# Antibody Fv variants against translation initiation factor IF-3

Target, Cbunavirus translation initiation factor IF-3 (possibly a single domain of it): MNRKTIRAKDVPALQCKTGFIVQRAEADYTIVIRKPNLGEEFQLVDADGKPVSFMSIETAARLLRHIPIRDMRLQML

Starting Fv: VH: QVQLVQSGAEVKKPGASVKVSCKASGYSPSLSILHWVRQAPGQGLEWMGYIISQLGLIKYNEKFRGKATMTSDTSASTAYMELSSLRSDDTAVYYCARRDIENPAKDYWGQGTTVTVSS VL: DIVMTQSPSTLSASVGDRVTITCKASQDISDYLAWYQQKPGKAPKLLISDATNLASGVPSRFSGSGSGTEFTLTISSLQPDDFATYFCQQDYGQHTTFGQGTKLEIK

Predicted complex (target, then binder):
């Protein structure tokens, strides 16, 4: 895996970002943060460095609003 | 089932500080938001801020920025709120409240900690 | 911040009455609204989540309705145990705010 990681507390410092809700499997979604320009993507991780995981798009979107990120995109399988 | 047990009542003089603890028991692997809420005598509920300790995310009500400091010790399943430079109008009951992000109907409150600030 | 305004501030009612408490948000909060009941000396207790979802163990005489900016808590037939203070709470993102509360008193 070549993707850099980021913790939720550090996301506001990116200034310009989009939140991708990425489906990994049925009922398994994660979040990737991308700056507007291609090439900088960050896997959202918890305090243990593990990718965040959600059972639904709605839950992922609720978390994005708390960071906050309002520009949300879906990446389905 | 999650339970929240808070530290006991405190009596303080103006200018002192206080640290309230909120210990969670019971198994819960899901992400949750831990809120701190105060209630002055005869008054309504006032949100102070929250922490999502699993993500290191902390948000303060601006009224309490610089007054309140929220921290957590995940190994002890305990959250803390420290109030500095106490004044008589900080006299209140202080609650911690946990709400599950996945299912907001899973909502748990501590019993409250009475902090009395008197000269 | 999103301001939550409850009405009325105080409500006098008798056992068996139908009671309605309203809550207005200063902006659209979709359905991210909770209703709480609080009795003196006790922590608040969740009644309704997401505007309409009755919490486990809450009697069916309680119901919630509304979306966007206007929300209502209804108690269809008031019981002695229902005399308490009621708060609405918005949970729309990184902030939360409570309404000022509605005290429901015995007439």
């Amino acid at each position: 895996m070549n993707r850099k990681t980021i913790r939720a507390k550090d996301v506001p410092a990116l200034q310009c970002k989009t939140g991708f809700i990425v489906q990994r499997a049925e009922a398994d979604y994660t979040i990737v943060i991308r700056k507007p320009n291609l090439g900088e993507e960050f896997q959202l991780v918890d305090a243990d460095g593990k990718p965040v995981s959600f059972m639904s798009i709605e839950t992922a979107a609720r978390l994005l609003r708390h960071i906050p990120i309002r520009d949300m995109r879906l990446q389905m399988l | 089932q999650v339970q929240l047990v808070q530290s006991g009542a405190e009596v303080k003089k103006p200018g002192a500080s206080v640290k309230v603890s909120c210990k969670a028991s019971g198994y819960s692997p899901s992400l949750s938001i831990l809120h701190w809420v105060r209630q002055a005598p005869g008054q309504g509920l006032e949100w102070m801020g929250y922490i999502i300790s699993q993500l290191g995310l902390i948000k303060y009500n601006e009224k309490f920025r610089g007054k309140a400091t929220m921290t957590s010790d995940t190994s002890a399943s305990t959250a803390y709120m420290e109030l500095s430079s106490l004044r008589s109008d900080d006299t209140a009951v202080y609650y911690c409240a946990r709400r599950d992000i996945e299912n907001p109907a899973k909502d748990y409150w501590g019993q409250g900690t009475t902090v009395t600030v008197s000269s | 911040d999103i301001v939550m305004t409850q009405s009325p501030s105080t409500l006098s009612a008798s056992v068996g009455d139908r009671v309605t408490i309203t809550c207005k948000a200063s902006q659209d909060i979709s359905d991210y609204l909770a209703w709480y009941q609080q009795k003196p000396g006790k922590a608040p207790k969740l009644l309704i989540s997401d505007a309409t979802n009755l919490a486990s163990g809450v009697p069916s005489r309680f119901s919630g309705s509304g979306s966007g900016t206007e929300f209502t808590l209804t108690i269809s037939s008031l019981q002695p145990d229902d005399f308490a203070t009621y708060f609405c709470q918005q949970d729309y993102g990184q902030h939360t705010t409570f309404g000022q509360g509605t005290k429901l008193e015995i007439k």

Numbering is sequential along each chain and follows no antibody scheme. Every structure and every effect on binding here is a computational prediction, with nothing measured.

The site centers on a target helix carrying T59, R62, L63, R65 and H66. In the starting design, heavy-chain I33, Y50 and L57 gather around target H66, with Y50 also hydrogen bonding to it. From CDR-H3, heavy-chain I101 and P104 meet target R62, while heavy-chain E102 rests against target M55 and T59. Light-chain D50 forms a salt bridge with target R62, and light-chain Y32 lies against target R65.

Beside the helix, heavy-chain L55 nestles among target A8, D46 and L63, and heavy-chain L31 touches target F54. Heavy-chain Q54 pairs backbone to backbone with target A47. Just past the helix, heavy-chain K59 hydrogen bonds to the backbone of target I67, and light-chain Q94 contacts target P68.

Each variant is built on the best design so far, called the incumbent, and compared with it.

## Light-chain G93T

The light-chain G93T variant is predicted to bind about as well as the starting design. In CDR-L3, the glycine only grazes target R65 and H66, and the threonine only grazes target R70.

Nearby contacts shuffle. Heavy-chain I52 and light-chain Q94 pick up target H66, heavy-chain L57 moves from it to target A8, and heavy-chain K59 loses its hydrogen bond. These changes may roughly cancel, and the glycine stays.

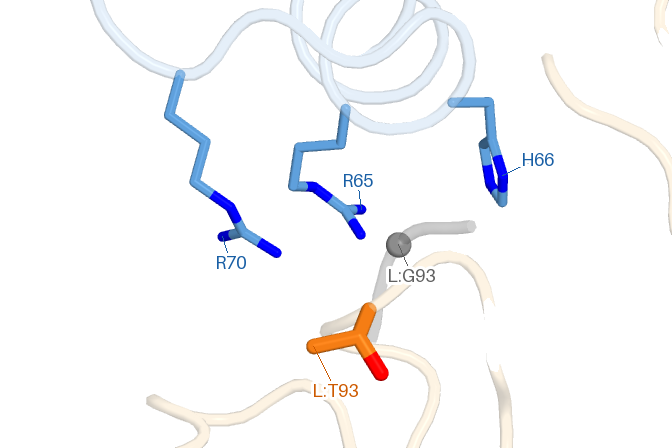
Light-chain G93T, with the old residue in gray, the new side chain in orange and target R65, H66 and R70 in blue. These views use one predicted model apiece and draw its polar contacts as dashes; the text counts only contacts that most of the models share.

## Light-chain Y92W

Light-chain Y92W, compared with the incumbent, produces equivalent predicted binding. The CDR-L3 tyrosine skims target R65 and R70, whereas the larger tryptophan settles against R65. Aromatic rings often pair well with arginine, but this added contact brings no clear benefit, and the mutation is not kept.

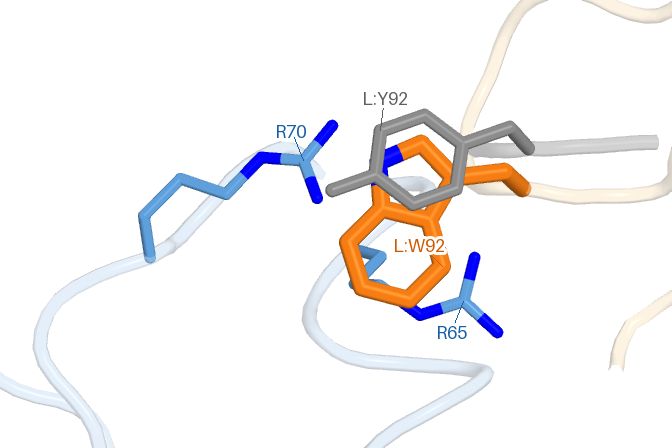
Light-chain Y92W beside target R65 and R70.

## Heavy-chain P104L

Heavy-chain P104L versus the incumbent: the variant is expected to bind more weakly. Both proline and leucine lie against target R62 from CDR-H3, so the longer side chain finds no new partner. Elsewhere, heavy-chain Y50 loses its hydrogen bond to target H66, and light-chain Y92 gains contact with target R70.

One possible reading is that leucine gives up proline's backbone restraint without adding useful contact in return. The incumbent stands.

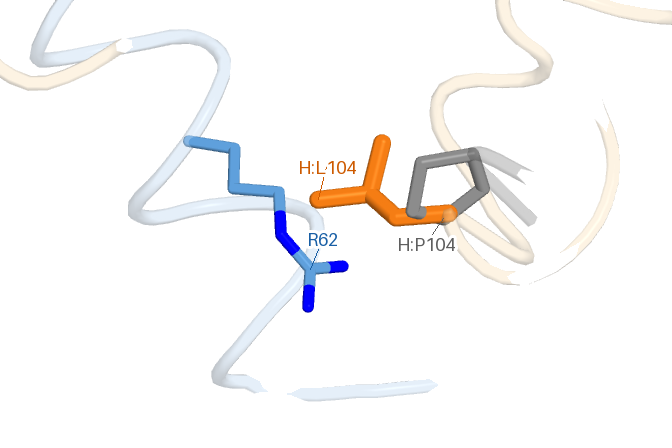
Heavy-chain P104L beside target R62.

## Heavy-chain I101L

For heavy-chain I101L, the computed call on binding is favorable. The CDR-H3 isoleucine engages target R62 through a hydrogen bond from its own backbone. Leucine instead fits against target T59 and R62.

The two side chains are equal in size and both hydrophobic, but leucine branches one carbon farther from the backbone. That shape plausibly sits better along the helix, where the threonine methyl and the arginine stem offer nonpolar surface. This variant becomes the incumbent.

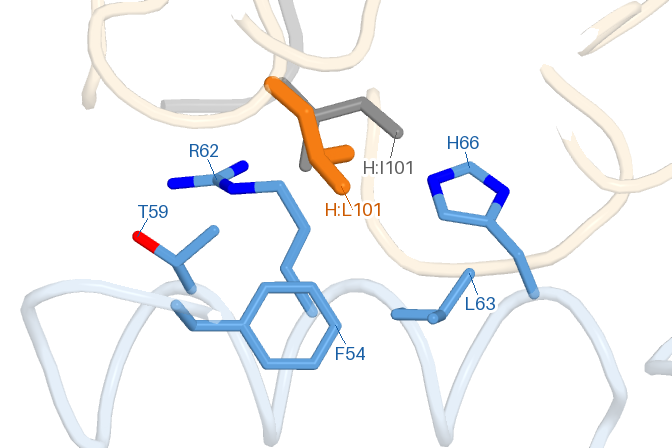
Heavy-chain I101L among target F54, T59, R62, L63 and H66.

## Heavy-chain K59W

With heavy-chain K59W, predicted binding is essentially unchanged from the incumbent. The CDR-H2 lysine hydrogen bonds to the backbone of target I67. Tryptophan bonds to the backbone of target H66 instead and leans on target P68.

Among other shifts, the hydrogen bond from heavy-chain Y50 moves to the backbone of target H66. Trading one donor for another appears to be an even exchange, and the lysine remains.

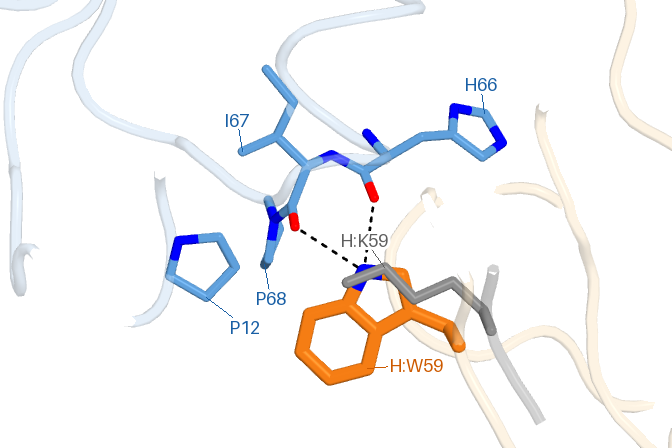
Heavy-chain K59W with target P12, H66, I67 and P68.

## Heavy-chain L57Q

The heavy-chain L57Q variant is predicted to bind far worse than the incumbent. In CDR-H2, leucine presses against target H66, while glutamine touches target A8 and hydrogen bonds to the H66 backbone. Light-chain Y32 and Y92 also lose their respective contacts with target R62 and R65, although CDR-H3 gains contact with R62.

Burying an amide means stripping away its water, and the new hydrogen bond may not repay that cost along with the lost hydrophobic packing. The mutation is dropped.

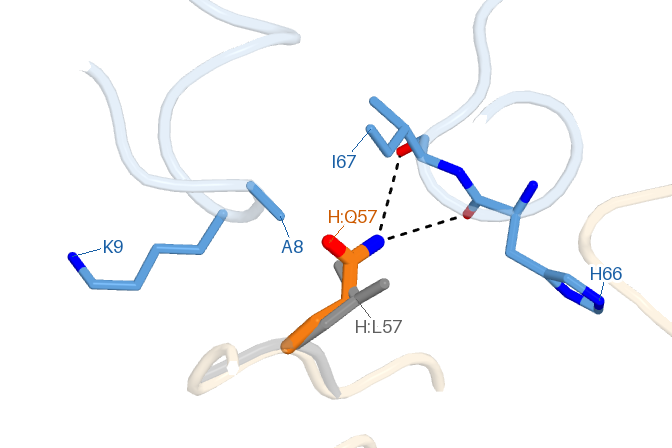
Heavy-chain L57Q with target A8, K9, H66 and I67.

## Heavy-chain L101E

Heavy-chain L101E, set against the incumbent, produces much looser predicted binding. Leucine lies on target T59 and R62, but the glutamate variant cannot be placed reliably, so its contacts are unknown.

A carboxylate near target R62 might seem to offer a salt bridge. The result suggests that nonpolar packing matters more here than complementary charge, and leucine stays.

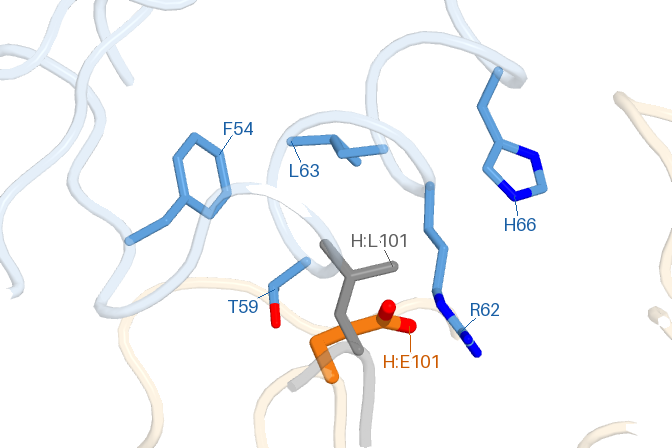
Heavy-chain L101E with target F54, T59, R62, L63 and H66.

## Heavy-chain E102Y

The computed verdict on heavy-chain E102Y is strongly unfavorable. The CDR-H3 glutamate rests on target M55 and T59 and hydrogen bonds to T59. Tyrosine retains only the packing against T59.

Changes spread across the interface: heavy-chain K59 loses its bond to target I67 and light-chain Y32 leaves target R62, while light-chain Y92 gains a bond to target R70. The bulky ring may be hard to accommodate without disturbing the fit. The incumbent is retained.

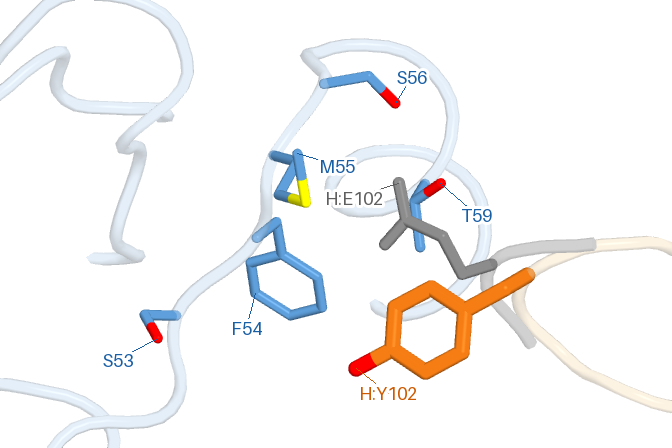
Heavy-chain E102Y with target S53, F54, M55, S56 and T59.

## Light-chain Y92F

For light-chain Y92F, modelled binding holds level with the incumbent. There, the tyrosine's backbone hydrogen bonds to target R65, whereas phenylalanine merely brushes target R65 and R70. Light-chain D50 also comes close to the similarly charged target E58. Neither the hydroxyl nor that backbone bond seems essential, but with no gain the tyrosine stays.

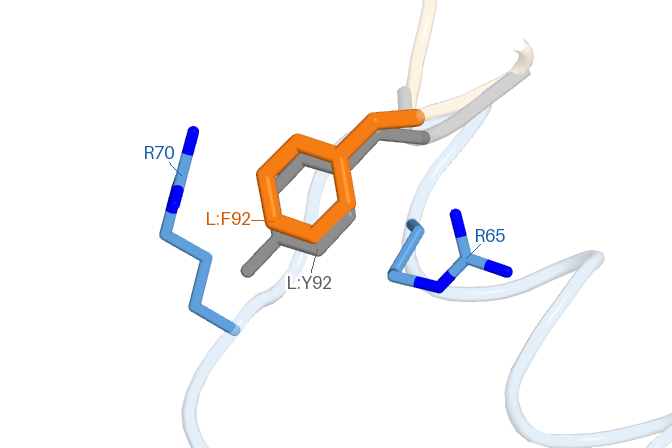
Light-chain Y92F beside target R65 and R70.

## Heavy-chain S53L

The heavy-chain S53L variant is expected to bind about as well as the incumbent. Neither serine nor leucine makes lasting contact with the target from this CDR-H2 position, so the added hydrophobic surface apparently has nothing to cover. Target R62 gains a bond from the backbone of heavy-chain L101 and loses contact with light-chain Y32. The mutation is not carried forward.

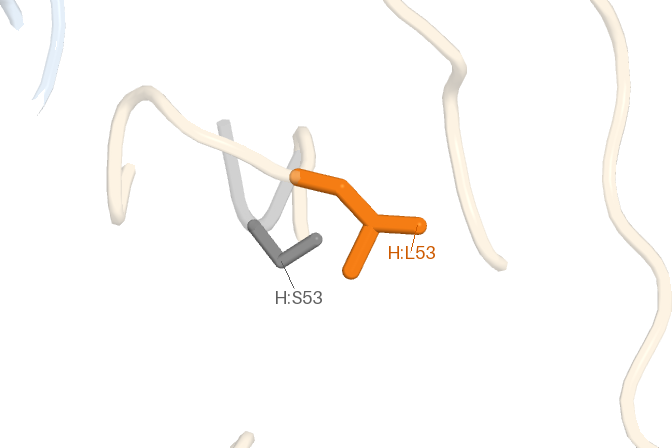
Heavy-chain S53L, with no target residue near enough to be drawn.

## Heavy-chain L101Q

Heavy-chain L101Q gives far weaker predicted binding than the incumbent. In place of leucine's fit against target T59 and R62, there is no trustworthy bound arrangement to inspect.

Glutamine resembles glutamate in shape but is neutral, so negative charge alone is unlikely to explain both losses. Together they point to a need for a hydrophobic side chain. Leucine is kept.

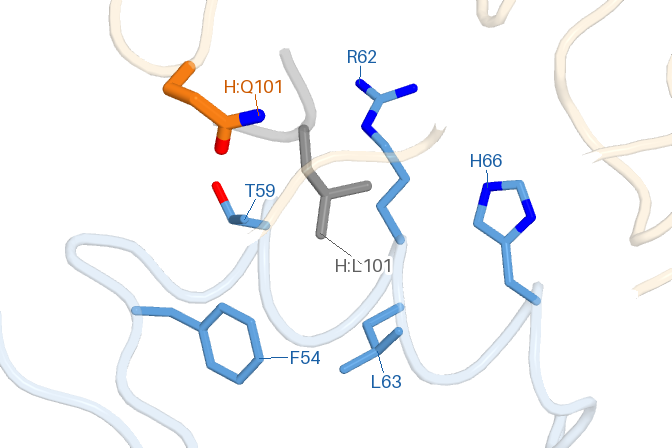
Heavy-chain L101Q laid onto the incumbent's pose, with target F54, T59, R62, L63 and H66.

## Heavy-chain L55P

Heavy-chain L55P versus the incumbent: the variant is computed to bind much more weakly. The CDR-H2 leucine sits among target A8, D46 and L63. Proline keeps A8 and L63 but exchanges D46 for target V52. Among other changes, neighboring heavy-chain Q54 loses its backbone pairing with target A47.

Proline restricts backbone geometry and lacks an amide hydrogen, so it may bend this loop away from the shape that pairing needs. The variant is set aside.

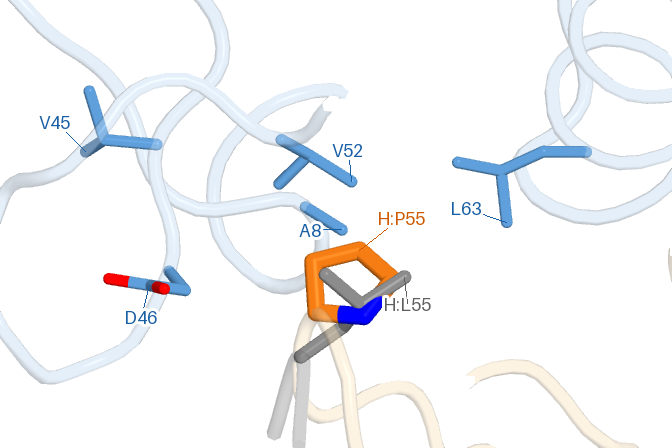
Heavy-chain L55P among target A8, V45, D46, V52 and L63.

## Heavy-chain P104W

For heavy-chain P104W, the predicted effect on binding is favorable. In the incumbent, proline only just reaches target R62. Tryptophan lies against both R62 and H66 on the target helix.

Its neighbors adjust. Heavy-chain L101 shifts from target T59 to L63 and gains a backbone hydrogen bond to target R62. Heavy-chain Y50 redirects its bond to the backbone of target H66, and heavy-chain L57 leaves that histidine.

Since leucine fares worse than proline here, hydrophobicity alone seems insufficient. The broad, flat indole probably helps by spanning the arginine and histidine, both good partners for an aromatic face. The new incumbent carries heavy-chain I101L and P104W.

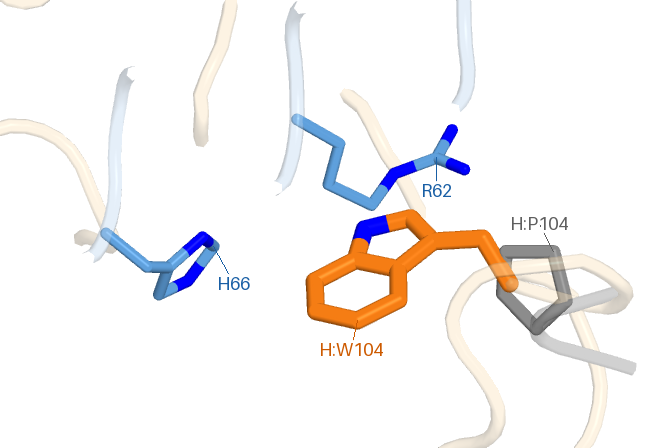
Heavy-chain P104W beside target R62 and H66.

## Heavy-chain E102P

With heavy-chain E102P, predicted binding stays about the same as the incumbent's. Glutamate touches target M55 and T59 and hydrogen bonds to both, while proline keeps only the packing on T59. Heavy-chain L55 gains contact with target V52, light-chain D91 meets target H66, and light-chain D50 no longer sits near the like charge of target E58.

These changes may offset the lost bonds. Tyrosine makes the same direct contact as proline yet fares far worse, which suggests bulk as its problem, although the two mutations are made on different incumbents. Glutamate remains.

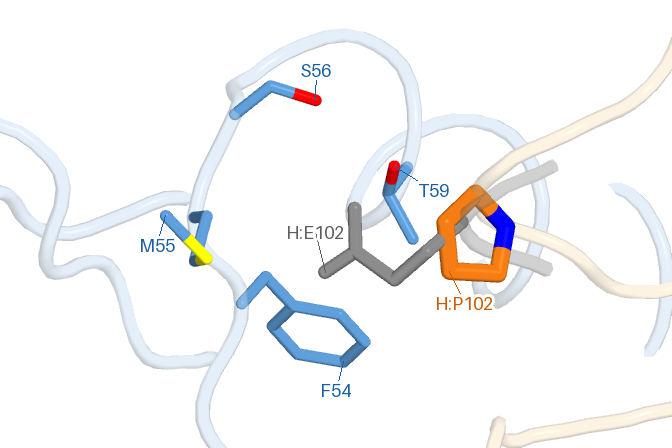
Heavy-chain E102P with target F54, M55, S56 and T59.

## Heavy-chain L57Y

The heavy-chain L57Y variant is predicted to bind better than the incumbent. Leucine by now rests against target A8 and I67. Tyrosine preserves both contacts, extends to target K9 and hydrogen bonds to the backbone of target I67.

Glutamine at this position also bonds to the target backbone, yet does poorly. The likely difference is that tyrosine adds its polar group while still supplying a large nonpolar surface. The mutation is kept.

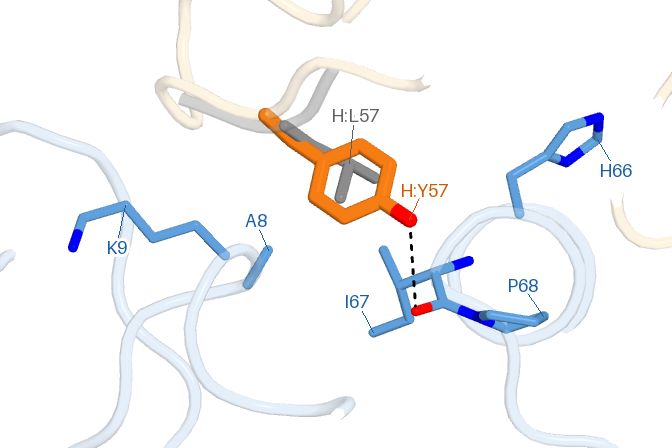
Heavy-chain L57Y with target A8, K9, H66, I67 and P68.

## Heavy-chain L57Y, I101L and P104W together

The overall best design: VH: QVQLVQSGAEVKKPGASVKVSCKASGYSPSLSILHWVRQAPGQGLEWMGYIISQLGYIKYNEKFRGKATMTSDTSASTAYMELSSLRSDDTAVYYCARRDLENWAKDYWGQGTTVTVSS VL: DIVMTQSPSTLSASVGDRVTITCKASQDISDYLAWYQQKPGKAPKLLISDATNLASGVPSRFSGSGSGTEFTLTISSLQPDDFATYFCQQDYGQHTTFGQGTKLEIK

With these three heavy-chain mutations, the Fv is predicted to bind far better than the starting design, and its interface is modelled with confidence. The light chain keeps its sequence but has different contacts. Light-chain D91 forms a salt bridge with target R65 and a hydrogen bond to target H66, and light-chain Y92 engages target R70. Light-chain D50 lies near target E58, a possible source of repulsion.

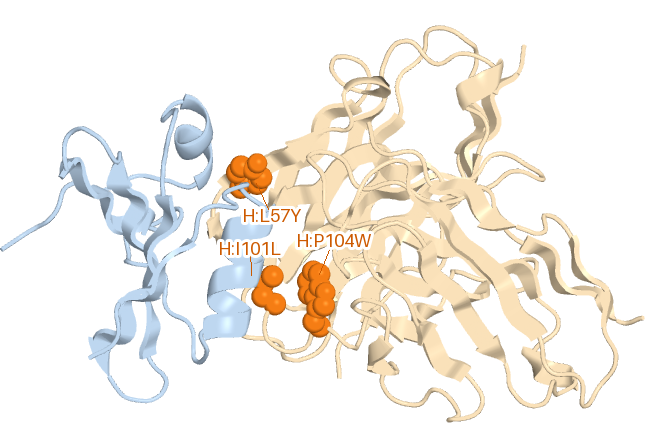
The whole final complex, with the target in pale blue, the Fv in pale orange and the side chains of heavy-chain Y57, L101 and W104 as orange spheres.

## What this target wants from a binder

The predictions favor well-shaped nonpolar and aromatic side chains against the target helix around R62, L63 and H66. In CDR-H3, that means leucine at heavy-chain 101 and tryptophan at heavy-chain 104. In CDR-H2, they favor tyrosine at heavy-chain 57, reaching target A8, K9 and I67, and leucine at heavy-chain 55, beside an intact backbone pairing between heavy-chain Q54 and target A47. Heavy-chain L31, I33 and Y50 also line the interface, but no variant tests them.

The predictions disfavor glutamate or glutamine at heavy-chain 101 and, on the same chain, glutamine at 57, proline at 55, leucine at 104 and tyrosine at 102, where glutamate or compact proline is tolerated. The mutations tried at heavy-chain 53 and 59 and light-chain 92 and 93 make little computed difference. Across this site, a new hydrogen bond looks most useful when the side chain that makes it also preserves nonpolar packing.